Substitutions in a minibinder against a Wolfebacteria DUF559 protein

The starting design was an 86-residue minibinder set against a DUF559 domain-containing protein from Candidatus Wolfebacteria. All structures and binding outcomes here were computed, not measured.

Target: MFEVKVFFAEIKEKIQRRNELLPWQRLKLGKERESMVESALQKLKDECLIKDFLPTKNLSWADVIKGVDFFIVYVSKKYRKYRICRLNVTGRGWVELKKRQHPENQIIFVDLGETQESIKNKILRAIAAQENWKH

Starting design: MEEEVERGADLILARFRDDGRPSAPLPLRPGIRAVSARLEPDGTATVVFELDGEELEFEARVRSDESYKEFVRAAYRHVLKELRRR

Computed backbone of the complex, before any changes:
């Protein structure tokens, strides 16, 4: 049994090498995606399209904020009140699973070659989708 | 700031329990009062603050008591940031 686990770990490592990405590289890519989104959020705030954003990595209560990378504070023009959007940034292929797991969260995929403008538009579309939430 | 956010959110949630009684506004610090907070059965969460006499109403959709608490914390944190900016 333990020999089988070692065998499968070796197989997993070979697959990662063929994909040219090691586990620590995948982790670094995830952090890069979050950084790209944070830059886009800052731009949206500077343009007054959102009021503020809050990276959850900076919160002391982060262990209770599963599936949320950023809170976004914005003014809903439709309802003329502040609203808070729960944003999760994920990798390719995970959007639909994350939506099922966390239906109150807005989930976006960010490609590492994506422009800031494209990311800004994804964030704005996520906010717009939330505005269709039942009153 | 984080300790104040957590303490304030706990106080807000304790003051505005949905038990059918009117609740007085909750002073949190000079310049900030919590006016109301509620979680509707359909998952609509609302919290209202008064910041230097201006009412700020926040709304979110939540699916759990944990998400509701997170919402209240995020909203109060924003109000605290606005007070410090002034």
């Amino acid at each position: 049994m333990f020999e089988v686990k070692v065998f499968f770990a070796e197989i997993k490592e070979k697959i990662q090498r063929r994909n040219e990405l090691l586990p620590w590289q995948r982790l670094k890519l995830g952090k890069e995606r979050e950084s790209m989104v944070e830059s886009a959020l800052q731009k949206l705030k500077d343009e007054c399209l959102i009021k503020d954003f809050l990276p959850t990595k900076n919160l002391s209560w982060a262990d209770v904020i599963k599936g949320v990378d950023f809170f976004i504070v914005y003014v809903s023009k439709k309802y003329r009140k502040y609203r808070i959007c729960r944003l999760n940034v994920t990798g390719r292929g995970w959007v639909e699973l994350k939506k099922r797991q966390h239906p109150e969260n807005q989930i976006i995929f960010v490609d590492l070659g994506e422009t800031q403008e494209s990311i800004k538009n994804k964030i704005l579309r996520a906010i717009a989708a939330q505005e269709n939430w039942k009153h | 700031m984080e300790e104040e956010v957590e303490r304030g959110a706990d106080l807000i949630l304790a003051r505005f329990r949905d038990d059918g009684r009117p609740s007085a506004p909750l002073p949190l610090r000079p310049g900030i009062r919590a006016v109301s907070a509620r979680l509707e059965p359909d998952g609509t969460a609302t919290v209202v603050f008064e910041l230097d006499g201006e009412e700020l109403e926040f709304e979110a959709r939540v699916r759990s008591d944990e998400s509701y608490k997170e919402f209240v914390r995020a909203a109060y944190r924003h109000v605290l940031k606005e007070l410090r900016r002034r």

The binder's fourth strand paired with the target's strand at Y82 and I84. Its second helix lay across the target's L54, F71 and V73, while its first helix reached the loop carrying W61. Each variant was compared with the baseline, the best design up to that point.

1. S67A with F71Y: probably a much worse binder. Binder S67 had hydrogen-bonded to target E104, and binder F71 had rested on target I84. The variant gave no reliable pose, so the lost hydroxyl and the added one could not be judged separately.

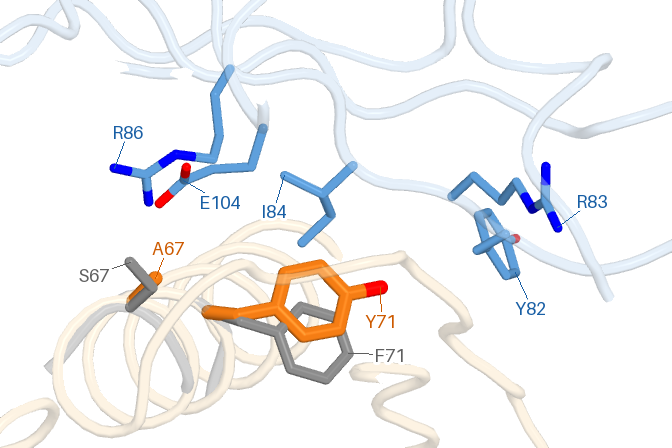
S67A and F71Y overlaid on the earlier pose near target I84 and E104, with old side chains gray, new ones orange and target residues blue. Here and below, any dashes link polar atoms that lie close in one sampled model; the text follows the consensus of the predictions, so the two can differ.

2. For H78Y, the prediction was that binding went sharply up. The histidine had touched only target V73, whereas tyrosine also reached K51, D52 and Y82. The larger ring apparently filled space that histidine had left open. This became the baseline.

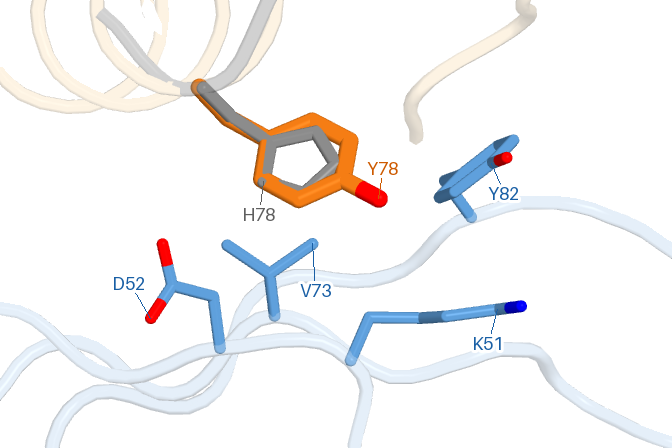
H78Y with target K51, D52, V73 and Y82.

3. With A74E in place, the modelled binder engaged the target far less well than the baseline. Glutamate still met target F71, but binder F58 lost target I84 and binder E6 lost its hydrogen bond to target S60. Putting a carboxylate against a hydrophobic patch was the likely cost.

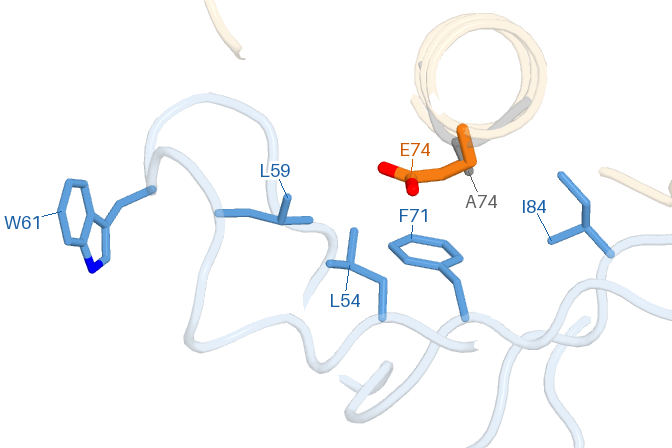
A74E with target L54, L59, W61, F71 and I84.

4. Examined for binding, the R63K and Y78L variant showed a large predicted loss. Binder R63 had lain against target P103 and E104, and no dependable pose emerged after the change. Giving up the broad reach of Y78 was a plausible cause, though neither substitution was tested alone.

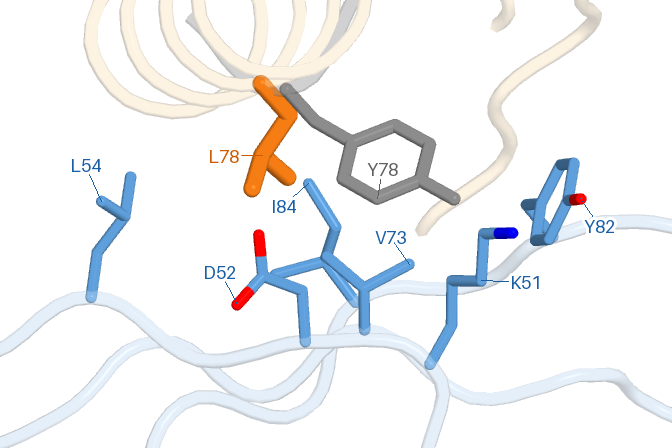
Y78L with target K51, D52, V73 and Y82.

5. F58Y: probably a far weaker binder. The phenylalanine had sat against target Y82 and I84, and the variant could not be placed with confidence. Since only a hydroxyl was added, this spot may have had no room or partner for a polar group.

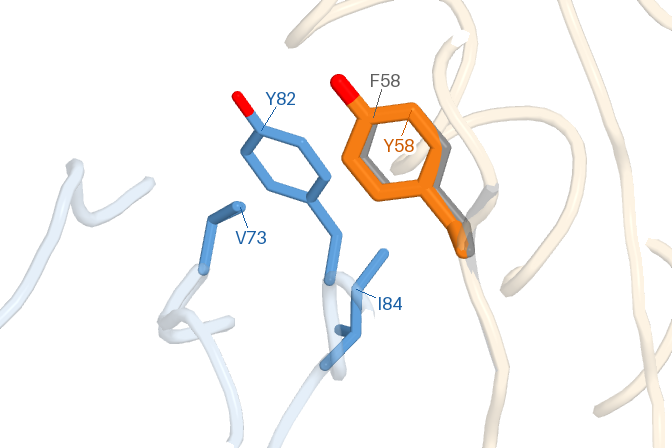
F58Y overlaid on the earlier pose, with target V73, Y82 and I84.

6. The call for R63M with E70N was that predicted binding rose. Methionine kept arginine's contact with target P103 and E104. Binder position 70 traded contact with target I65 and a salt bridge to target R86 for a hydrogen bond to the backbone of target D63. Neither charge seemed essential, and both substitutions entered the baseline, sharing the credit.

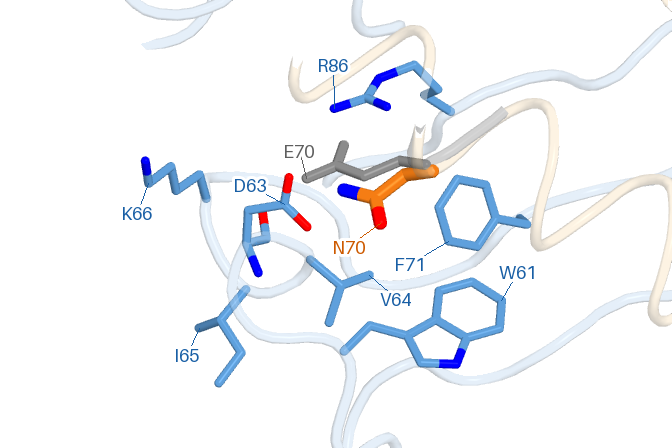
E70N with target D63, I65 and R86.

7. With A75W in place, predicted engagement fell far below the baseline. Alanine had only grazed target I84. Tryptophan reached target L54, W61, F71 and I84, but the binder sat differently, suggesting that the ring did not fit the original arrangement.

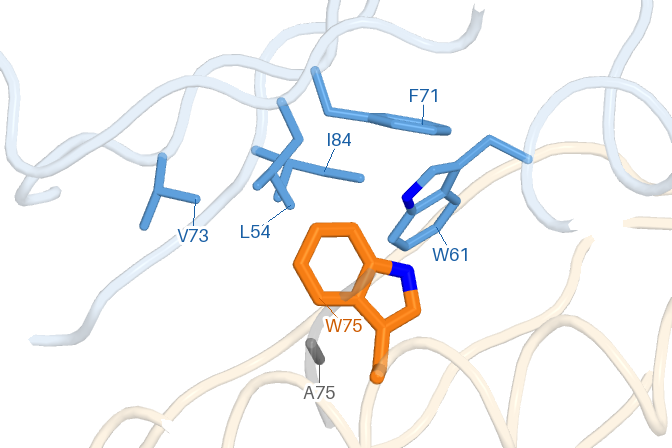
A75W with target L54, W61, F71 and I84.

8. For L56E with M63N, the result was a large loss in computed binding. Glutamate still lay on target Y82, presumably a poorer match for that ring than leucine. Asparagine hydrogen-bonded to target E104 but gave up P103, and binder S67 lost its own bond to E104. Either substitution could have been responsible.

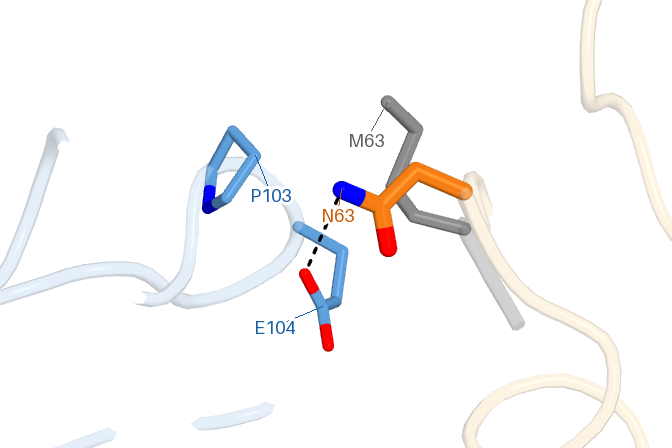
M63N with target P103 and E104.

9. V62I: probably a neutral change. Valine and isoleucine both just brushed target E104, so the extra carbon found little to do. The baseline kept valine.

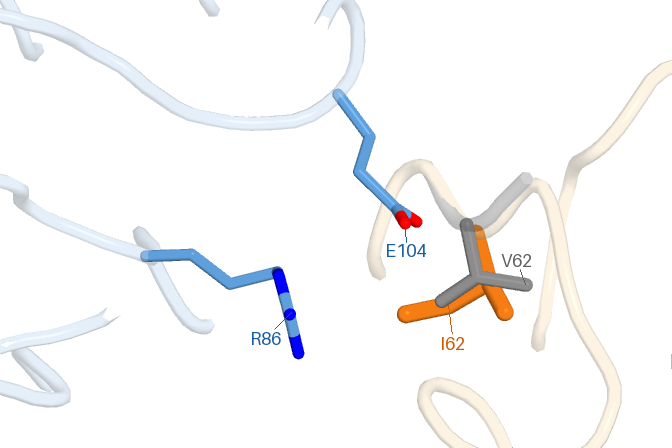
V62I with target R86 and E104.

10. For E66T with A74V, predicted binding was up. Threonine removed a negative charge near target D63 and added contact with I65. Valine extended alanine's contact with target F71 to W61 and I84, although binder F58 lost I84. Less repulsion and better hydrophobic filling could each have helped, and both substitutions were carried forward.

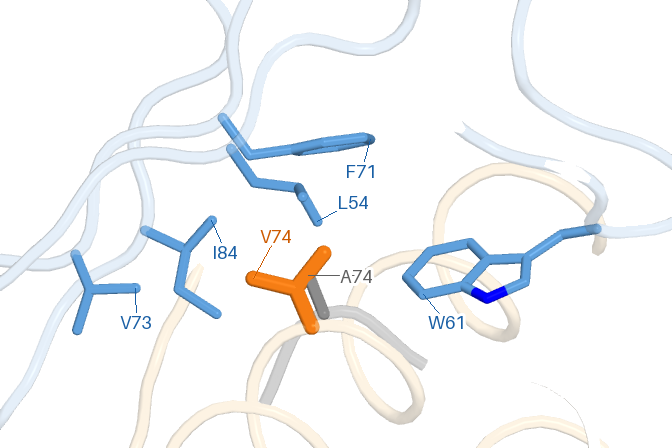
A74V with target L54, W61, F71 and I84.

11. With R73K and V74Y in place, the target was engaged much more poorly in the model. Lysine gained a salt bridge to target D63 but lost arginine's hydrogen bond to the backbone of target A62. Tyrosine left target W61 and reached L54 and V73. Binder T66, K69 and N70 all lost contacts with the target loop, perhaps because the bulky ring shifted the helix.

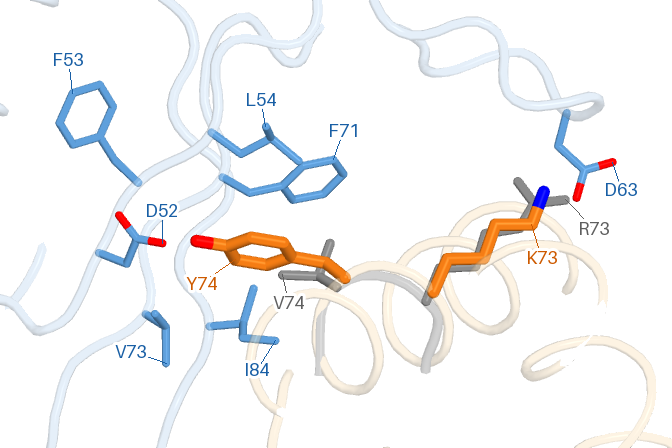
R73K and V74Y with target L54, D63, F71, V73 and I84.

12. The E59Q and V62T variant came out at parity with the baseline in predicted binding. Glutamine gave up salt bridges to target K81, R83 and K134, but hydrogen-bonded to R83 and kept the backbone pairing. Threonine gained a hydrogen bond to target R86. The salt bridges were either worth little or compensated for, and neither substitution was kept.

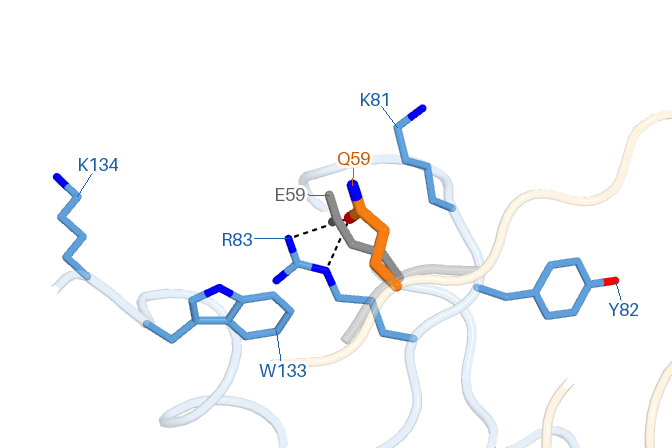
E59Q with target K81, R83, W133 and K134.

13. E59F with Y78K: probably a much poorer binder, and one without a trustworthy pose. Phenylalanine could not replace glutamate's polar bonds to the basic target residues, while lysine removed the ring lying on target V73 and Y82. Either might have been enough.

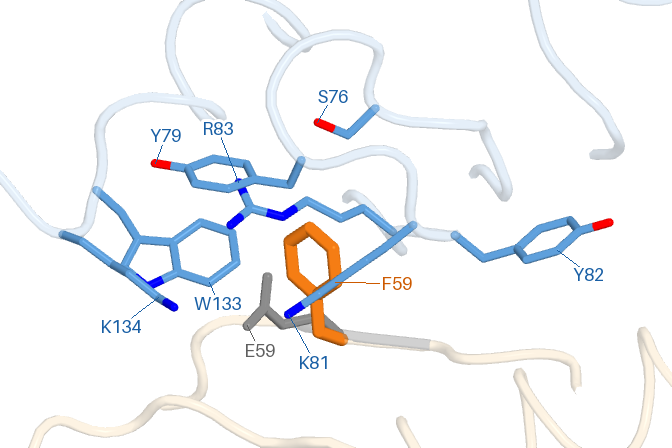
E59F overlaid on the earlier pose, with target K81, R83, W133 and K134.

14. For E57F, computed binding was flat. The salt bridge to target K81 disappeared, but phenylalanine still leaned on that lysine and the backbone bond to target Y82 remained. The backbone appeared to matter more here than the charge. The baseline kept E57.

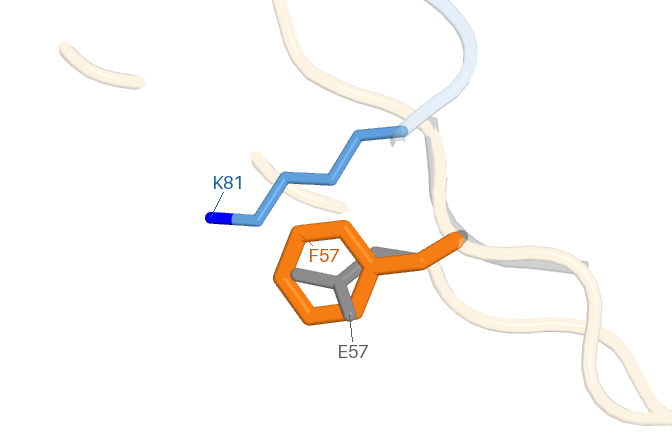
E57F with target K81.

15. With V62I and V74I in place, predicted engagement was worse than the baseline's. I74 touched the same target residues as valine, while binder M63 lost target P103. V62I had been neutral on an earlier baseline, which hinted that isoleucine was a little large for position 74, though the contacts did not clearly explain the drop.

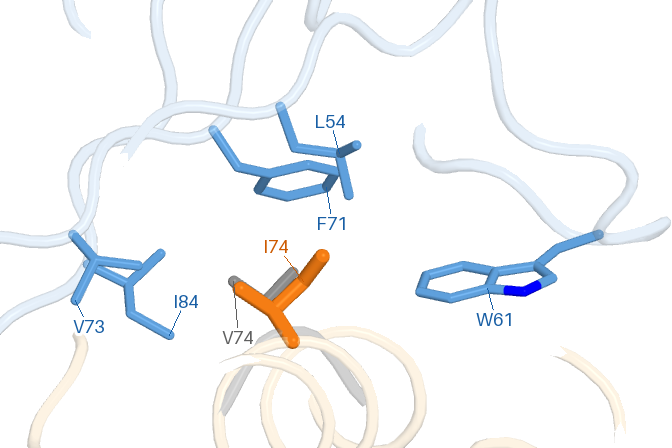
V74I with target W61, F71 and I84.

16. For E59W with A75M, the modelled result was a large loss, with no convincing pose. Tryptophan removed the salt bridges of binder E59, and methionine added bulk where alanine had skimmed target I84. Both resembled earlier unfavorable changes, but their effects could not be separated.

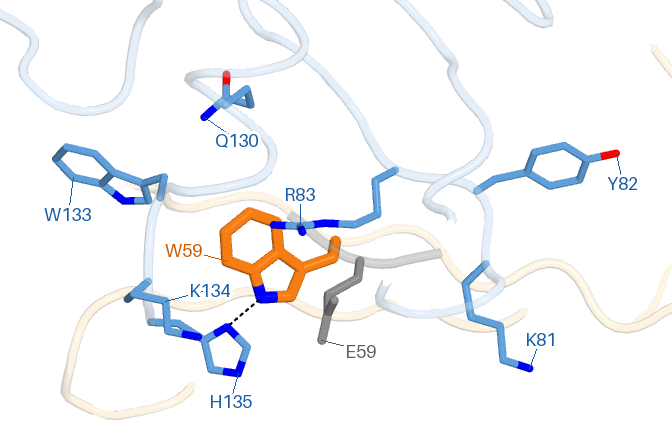
E59W with target K81, R83, W133 and K134.

17. F58R with R61L: probably a far worse binder. Binder F58 had rested on target Y82, and binder R61 had lain on target W133 with a backbone bond to R86. No reliable pose was found. A charge at the hydrophobic position 58 was one suspect, but R61L may also have contributed.

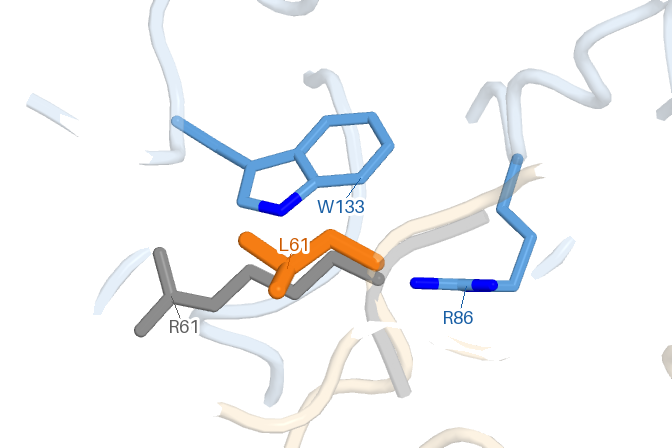
R61L overlaid on the earlier pose, with target R86 and W133.

The best design was variant 10, carrying R63M, E66T, E70N, A74V and H78Y. It had a confidently modelled interface and was predicted to bind far better than the start.

Final design: MEEEVERGADLILARFRDDGRPSAPLPLRPGIRAVSARLEPDGTATVVFELDGEELEFEARVMSDTSYKNFVRVAYRYVLKELRRR

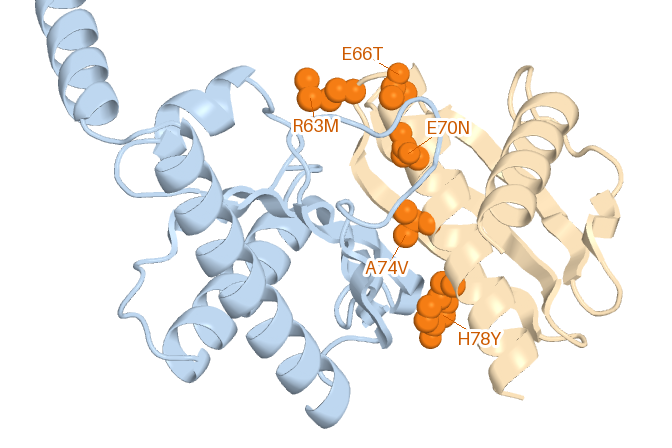
The final complex, with the target pale blue, the binder pale orange and side chains that differ from the start as orange spheres.

The predictions favored a binder that paired its backbone at positions 57 and 59 with target Y82 and I84, and covered the neighboring hydrophobic patch with closely fitted side chains. The clearest preference was tyrosine at binder 78, spanning target K51, D52, V73 and Y82. Valine suited 74, against target W61, F71 and I84, alongside phenylalanine at 58 and alanine at 75. Around the target's loops, the favored combination had uncharged T66 and N70 near target D63, M63 on target P103 and E104, and R73 against target W61. Binder 57 and 62 were tolerant, and 59 accepted glutamine when paired with V62T.

The predictions argued against a negative charge at 74, an added hydroxyl at 58 and bulk at 75. On the less certain evidence of paired substitutions, they also disfavored anything larger than valine at 74, an aromatic ring at 59, and replacing the tyrosine at 78.